The target, an ABM domain-containing protein from Hyphomicrobiales: MFIAMNRFKVVKGEEAAFETVWSSRKTRLDEMNGFIAFRLLKGPEKEDHTLYSSHTTWASKEDFTAWTKSDQFRESHRNAGQPRATPMYLGHPEFEGFETVLSEANPHLPRQAAE

The starting binder, a nanobody: QVQLVESGGGLVQAGGSLRLACIASGRTDSIVIMAWFRQAPGKEREFVAAILFIGDTTYYGESVKGRFTISRDNAKNTVYLQMNRLKPEDTAVYFCAAANWFGGGLYDPRYYYFWGQGTQVTVSS

The two are predicted to dock like this:
């Protein structure tokens, strides 16, 4: 299993607007083989920003890489929007990719679409 | 915190080839994409090619597709642009660019945070 994340330092006061951008996106990820789930994660609040992460779970790194080669990926990255006059986040986002090397599940819970 | 240094530019006759190199140094562990842009006098910066470090996926601008090849030396944080069948229209300053993410837009220079000084490519008839 492969986990891909983009980390954002969202400016205080822009949290709701930032979340709306993500909830309104059409990514076509649900058309991709091996795509498991997308989550937008809200993390710690700091004095000048709130940490966020976009989080995707994939069956394998190869499935993620196939997405980067897809028309779905190219379409979503061809029409990157105009930058806002006031940026929603400090600095620039950072990408992090992780391959799962150990996975444990609670055997006493019903199976769910999990990562 | 990241420096990009281009090399390999110069003067070449139409139909010829050049190979540009871009070496990234400094805090390079977070770089996940590198790209080439070019700017001719009086024109906007134009996307040429990009390579994602995960999976080495490549992307090309329409005007260079089939003639240019972007590649990476995974050991050296070095990206190459092999330019074949050069035309006078390819004359420009070529800039190396890098970013720590690729979720915004690959083709827009505003999503790249680190830039080299550029290298001149001149194609004569």
């Amino acid at each position: 299993m492969f986990i891909a994340m983009n980390r954002f330092k969202v400016v205080k006061g822009e949290e709701a607007a930032f979340e709306t951008v993500w909830s309104s996106r059409k990514t076509r990820l649900d058309e991709m083989n091996g795509f498991i789930a997308f989550r937008l994660l809200k993390g710690p609040e700091k004095e000048d920003h709130t940490l966020y992460s976009s989080h995707t779970t994939w069956a394998s790194k190869e499935d993620f890489t196939a997405w980067t080669k897809s028309d779905q990926f190219r379409e979503s990255h061809r029409n990157a929007g105009q930058p806002r006059a006031t940026p929603m986040y400090l600095g620039h986002p950072e990408f992090e990719g992780f391959e799962t090397v150990l996975s444990e599940a609670n055997p006493h819970l019903p199976r769910q679409a999990a990562e | 915190q990241v420096q990009l240094v281009e090399s390999g530019g110069g003067l070449v006759q139409a139909g010829g080839s050049l190979r540009l190199a871009c070496i990234a140094s400094g805090r390079t562990d977070s770089i996940v994409i590198m790209a080439w842009f070019r700017q001719a006098p009086g024109k906007e910066r134009e996307f040429v090619a990009a390579i994602l470090f995960i999976g080495d996926t490549t992307y090309y601008g329409e005007s260079v597709k089939g003639r240019f090849t972007i590649s990476r030396d995974n050991a050296k944080n070095t990206v190459y642009l092999q330019m074949n069948r050069l035309k006078p229209e390819d004359t420009a300053v070529y800039f190396c660019a890098a970013a720590n993410w690729f979720g915004g837009g690959l083709y827009d220079p505003r999503y790249y945070y680190f830039w080299g000084q550029g290298t001149q490519v001149t194609v004569s008839s």

The site combined a helical face of the target, including F64, T68, F73 and H77, with strand and loop residues at F8 and H92 to F95. The binder's CDR2 lay mainly against the helical face, CDR1 touched F95, and CDR3 spanned both surfaces. Residues are numbered sequentially along each chain, without an antibody scheme. All structures and outcomes were computed, and nothing was measured in a laboratory. Each trial was made from, and compared with, the best design so far.

Trial 1 introduced G55K in CDR2, and predicted affinity fell sharply. The glycine had only grazed target T65, and the variant could not be placed reliably. Lysine may have crowded the helix or disturbed a turn that needed glycine's flexibility.

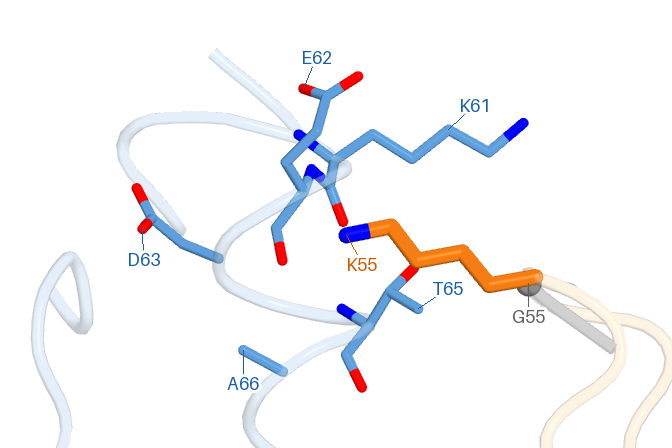
G55K laid onto the earlier pose near target K61, E62 and T65, with old side chains gray, new ones orange and target residues blue. The close-ups each come from a single predicted structure, whose polar contacts are dashed; a bond that most other predictions lack is treated as absent in the text.

In trial 2, Y113G in CDR3 made predicted binding far weaker. The tyrosine had rested on target H92 and P93, whose rings are good partners for an aromatic side chain. Glycine offers no such surface, which may be why no dependable pose emerged.

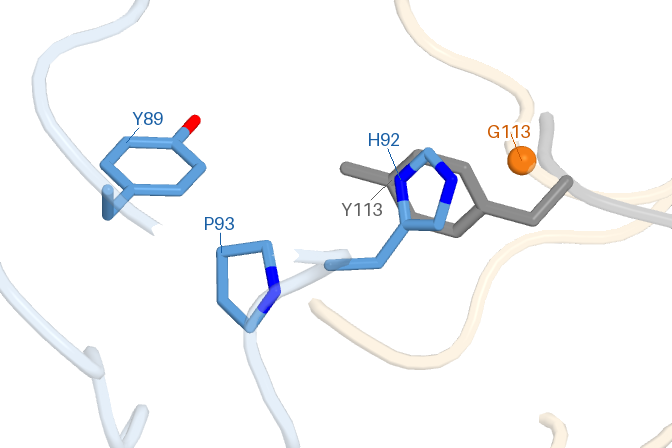
Y113G beside target Y89, H92 and P93.

Trial 3 combined T57Q and Y59N in CDR2 and was predicted to bind much worse. Both original residues had hydrogen-bonded to target T68, Y59 through that residue's backbone, while the tyrosine ring lay against target F73 and R74. The new pose was uncertain, and neither substitution could be blamed alone.

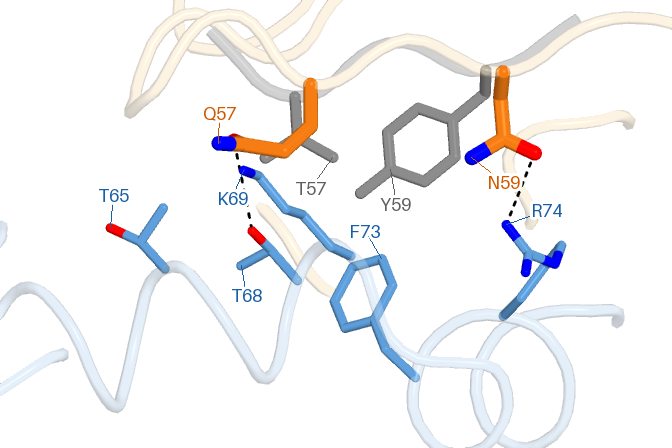
T57Q and Y59N near target T68, K69, F73 and R74.

S30N in CDR1 and G103A in CDR3, paired in trial 4, underperformed badly in silico. S30 had only brushed target E94, and G103 target R25 and H77. Such marginal contacts did not explain the loss of a reliable pose.

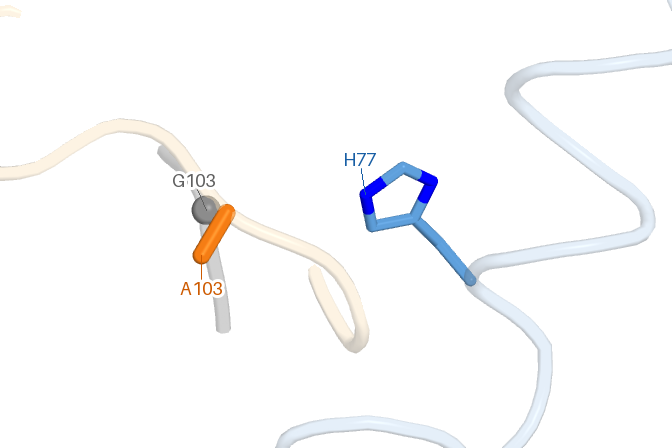
G103A next to target H77.

With G104E in CDR3, in trial 5, predicted affinity dropped steeply. The glycine had scarcely met target H77, and the variant had no convincing placement. A negative charge may have been poorly accommodated here.

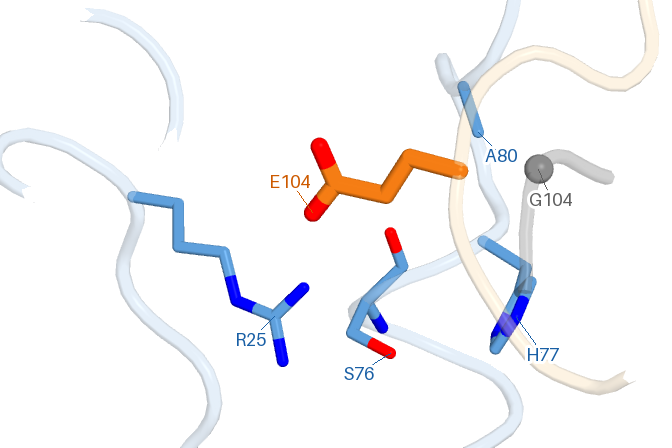
G104E among target R25, S76, H77 and A80.

Trial 6 made S30G and Y113F, leaving predicted binding about the same. Position 30 gave up its faint touch on target E94, while phenylalanine preserved the packing on target H92 and P93. Set beside Y113G, this suggested that the ring mattered and the hydroxyl was dispensable. The starting nanobody remained the best design so far.

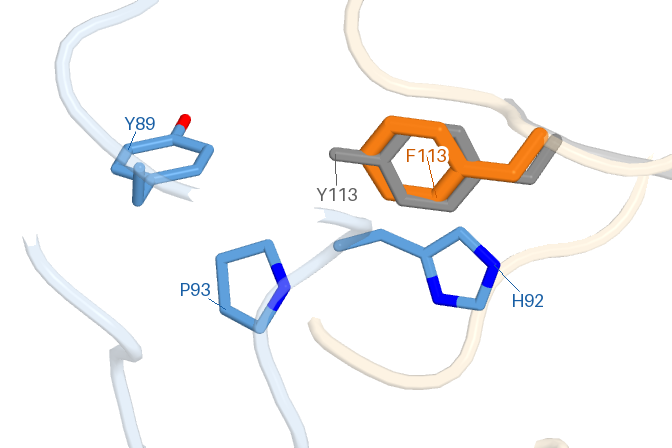
Y113F beside target Y89, H92 and P93.

Trial 7 introduced D108F and Y111F in CDR3, and predicted affinity rose. D108 had lacked a steady partner, whereas F108 lay against target H77, G81, Q82 and P83. Position 111 stayed peripheral. Elsewhere, the backbone of binder T58 gained a hydrogen bond to target R74, and that of binder F102 lost one to target H77. The new aromatic packing was a plausible cause, though the substitutions were not separated. Both were carried forward.

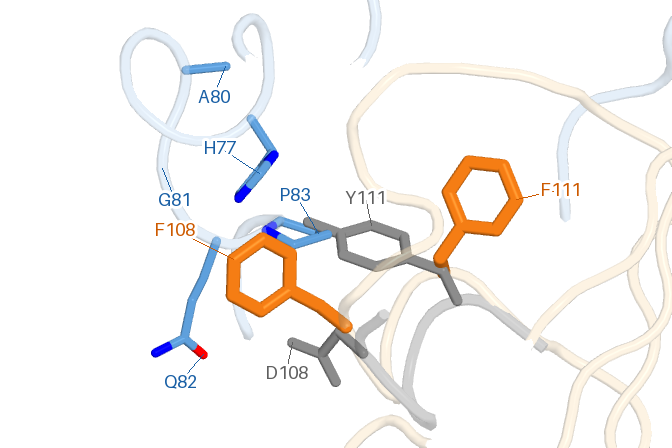
D108F and Y111F near target H77 and A80 to P83.

T57S and F102I, paired in trial 8, outperformed the best design so far in silico. Serine retained threonine's hydrogen bond to target T68 and its packing on T68 and K69. In CDR3, F102 had touched target F64, W67, T68 and F73; the smaller I102 met F73 and F95, keeping a backbone hydrogen bond to target N6. The backbone of binder G55 also gained a bond to target K69. The smaller side chains may together have let the loops settle better, and both were kept.

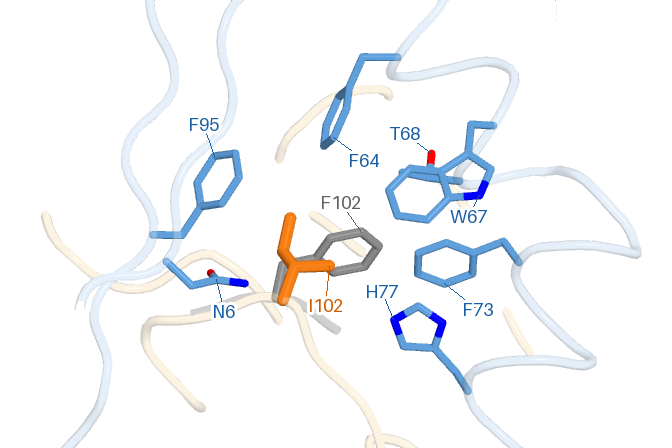
F102I among target N6, F64, W67, T68, F73 and F95.

Trial 9 combined Y59L and Y107R, and predicted binding was far weaker. Leucine could not supply Y59's hydrogen bond to the target T68 backbone, and arginine replaced a CDR3 ring that had lain on target H77 and R78. Repulsion from R78 was conceivable, but there was no trustworthy pose to check.

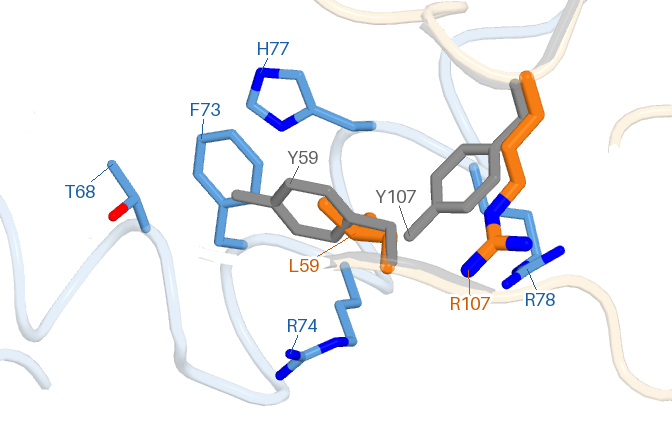
Y107R and Y59L laid onto the earlier pose near target T68, F73, R74, H77 and R78.

In trial 10, T58Q and I102Q were expected to reduce affinity greatly. T58 had bonded to target R74 through its backbone, which glutamine could in principle also do. I102 had sat against target F73 and F95, where burying a polar amide would probably be costly. With the pose unresolved, either substitution could have contributed.

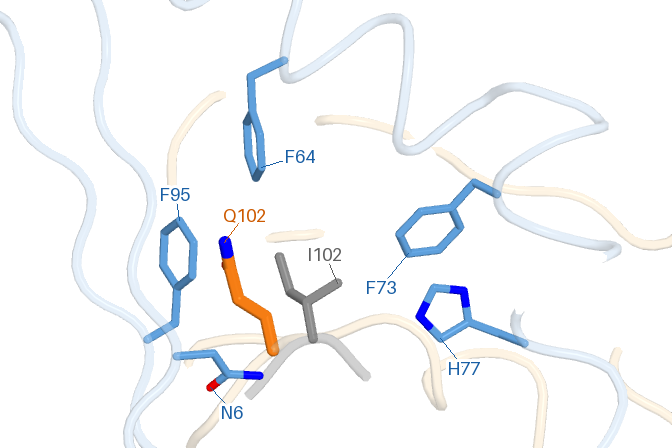
I102Q among target N6, F64, F73, H77 and F95.

Trial 11 made N100T in CDR3, and the design was predicted to bind better. Threonine kept asparagine's backbone-to-backbone hydrogen bond with target F95, added packing on target H92, and hydrogen-bonded to H92 and the backbone of P93. Its short, branched, hydroxyl-bearing side chain apparently suited this strand edge. Nearby contacts shifted too, with binder I102 reaching target F64. The substitution was carried forward.

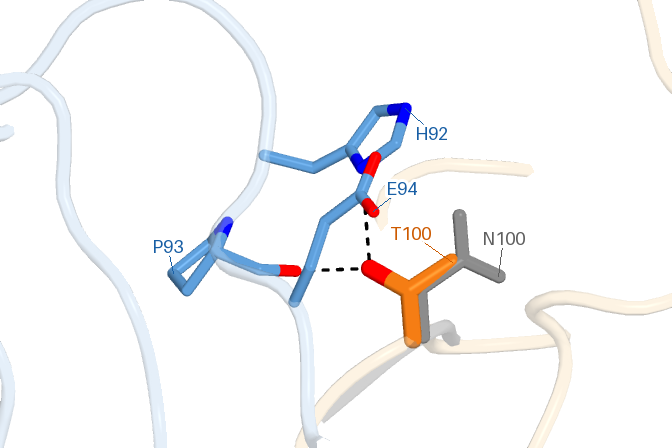
N100T beside target H92, P93 and E94.

With S57F and G103D in trial 12, predicted affinity fell a long way. Phenylalanine removed the hydroxyl suited to bonding with target T68, while aspartate put a charge where glycine had skimmed target F73. Either might explain why the complex could no longer be modelled with confidence.

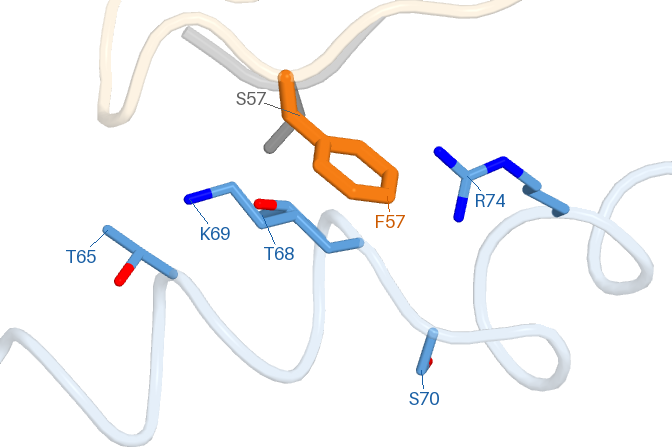
S57F laid onto the earlier pose near target T65, T68, K69 and R74.

G104F, in trial 13, left predicted affinity essentially unchanged. Where glycine had made only glancing contacts, phenylalanine reached target R25, T27, H77 and A80, but binder R110 and Y113 lost packing on target R84 and G91, respectively. Tolerance of this ring suggested that glutamate's problem had been charge or polarity rather than size. The substitution was not kept.

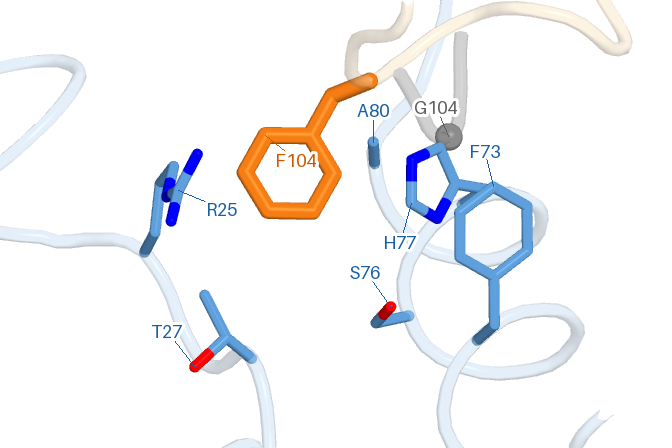
G104F near target R25, T27, H77 and A80.

Trial 14 introduced V32H in CDR1 and performed about equally in silico. Histidine preserved valine's packing on target F95 and added a hydrogen bond to its backbone, perhaps only repaying the cost of shedding water. Valine was retained.

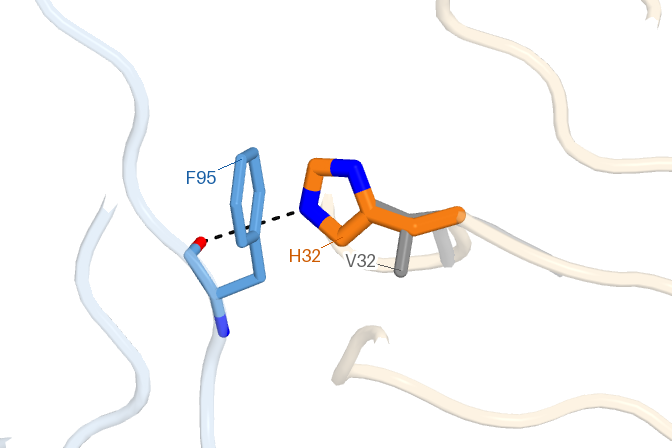
V32H against target F95.

Y59F and W101D, combined in trial 15, were predicted to bind much worse. F59 still lay on target F73 and R74 but lost the hydrogen bond to the T68 backbone. In CDR3, D101 still met target N6 and P93 but lost tryptophan's contact with F8. Either loss may have mattered, and new hydrogen bonds elsewhere did not compensate.

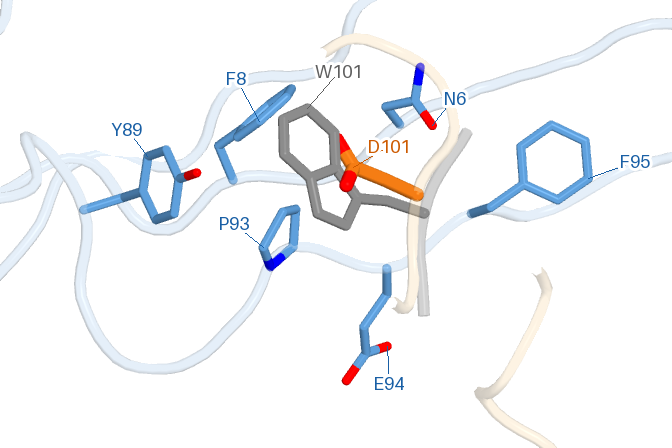
W101D near target N6, F8, P93 and E94.

Trial 16 made W101I, and predicted binding was weaker. Isoleucine touched target N6, P93 and E94 but, like aspartate, missed F8. Hydrophobic character alone therefore seemed insufficient without the reach of tryptophan's broad ring.

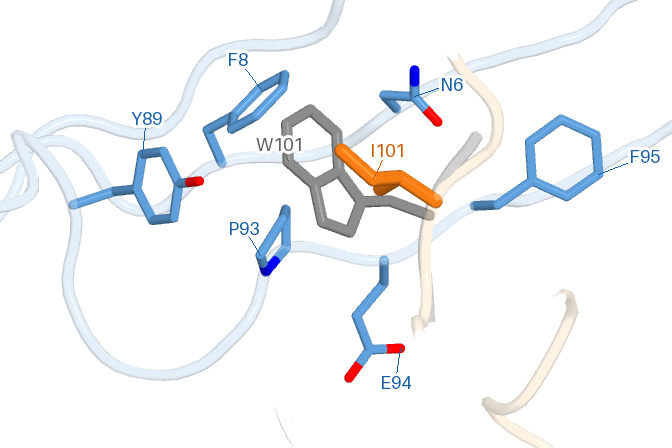
W101I near target N6, F8, P93 and E94.

In trial 17, Y59V and L106Q underperformed heavily in silico. V59 touched target K69 in place of tyrosine's partners T68, F73 and R74. In CDR3, Q106 kept leucine's contact with target F73 and bonded to the T68 backbone, but binder G55 and S57 lost their hydrogen bonds to the target. This suggested a loosened CDR2, although neither substitution was tested alone.

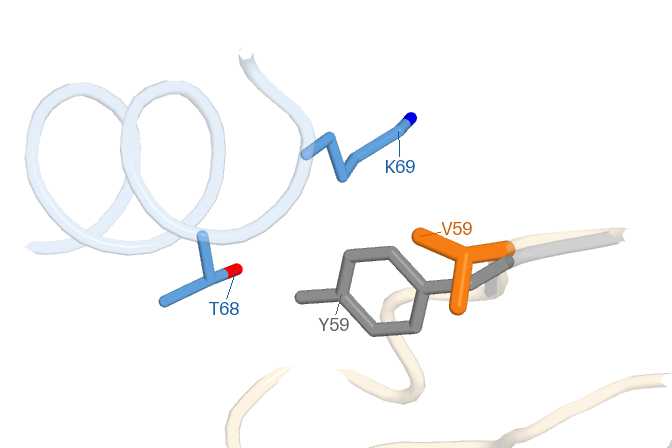
Y59V near target T68 and K69, with the old binder laid onto the new pose.

The best design overall came from trial 11: QVQLVESGGGLVQAGGSLRLACIASGRTDSIVIMAWFRQAPGKEREFVAAILFIGDSTYYGESVKGRFTISRDNAKNTVYLQMNRLKPEDTAVYFCAAATWIGGGLYFPRFYYFWGQGTQVTVSS

It carried T57S, N100T, F102I, D108F and Y111F, had a confidently modelled interface, and was predicted to bind far better than the starting nanobody.

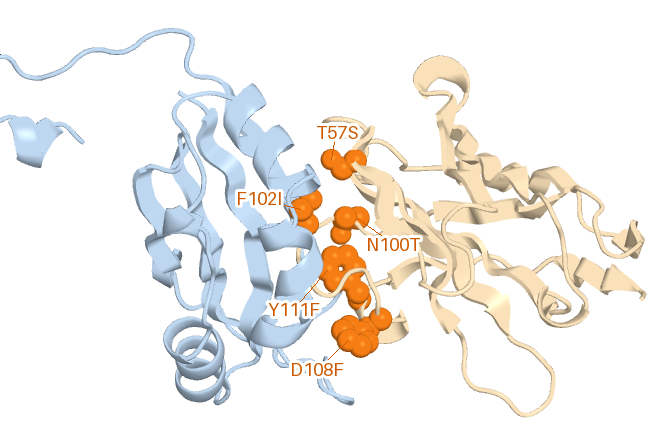
The final complex, with the target pale blue, the binder pale orange and side chains that differ from the start as orange spheres.

Against the target's helical face, the predictions favored a small hydroxyl-bearing residue at binder position 57 and tyrosine at 59, both bonding to target T68, with isoleucine at 102 among the target's phenylalanines and an aromatic ring at 108 reaching from target H77 to P83. These preferences came from paired substitutions and were correspondingly less certain. On the strand side, single substitutions supported threonine at binder position 100 for hydrogen bonding, tryptophan at 101 to reach target F8, and a ring at 113 against target H92.

The predictions disfavored stripping the rings from binder positions 101 and 113, lysine at 55 and glutamate at 104, as well as every pair that replaced Y59 or G103 or made 102 polar. Extra contacts at 32 and 104 brought no expected gain in affinity.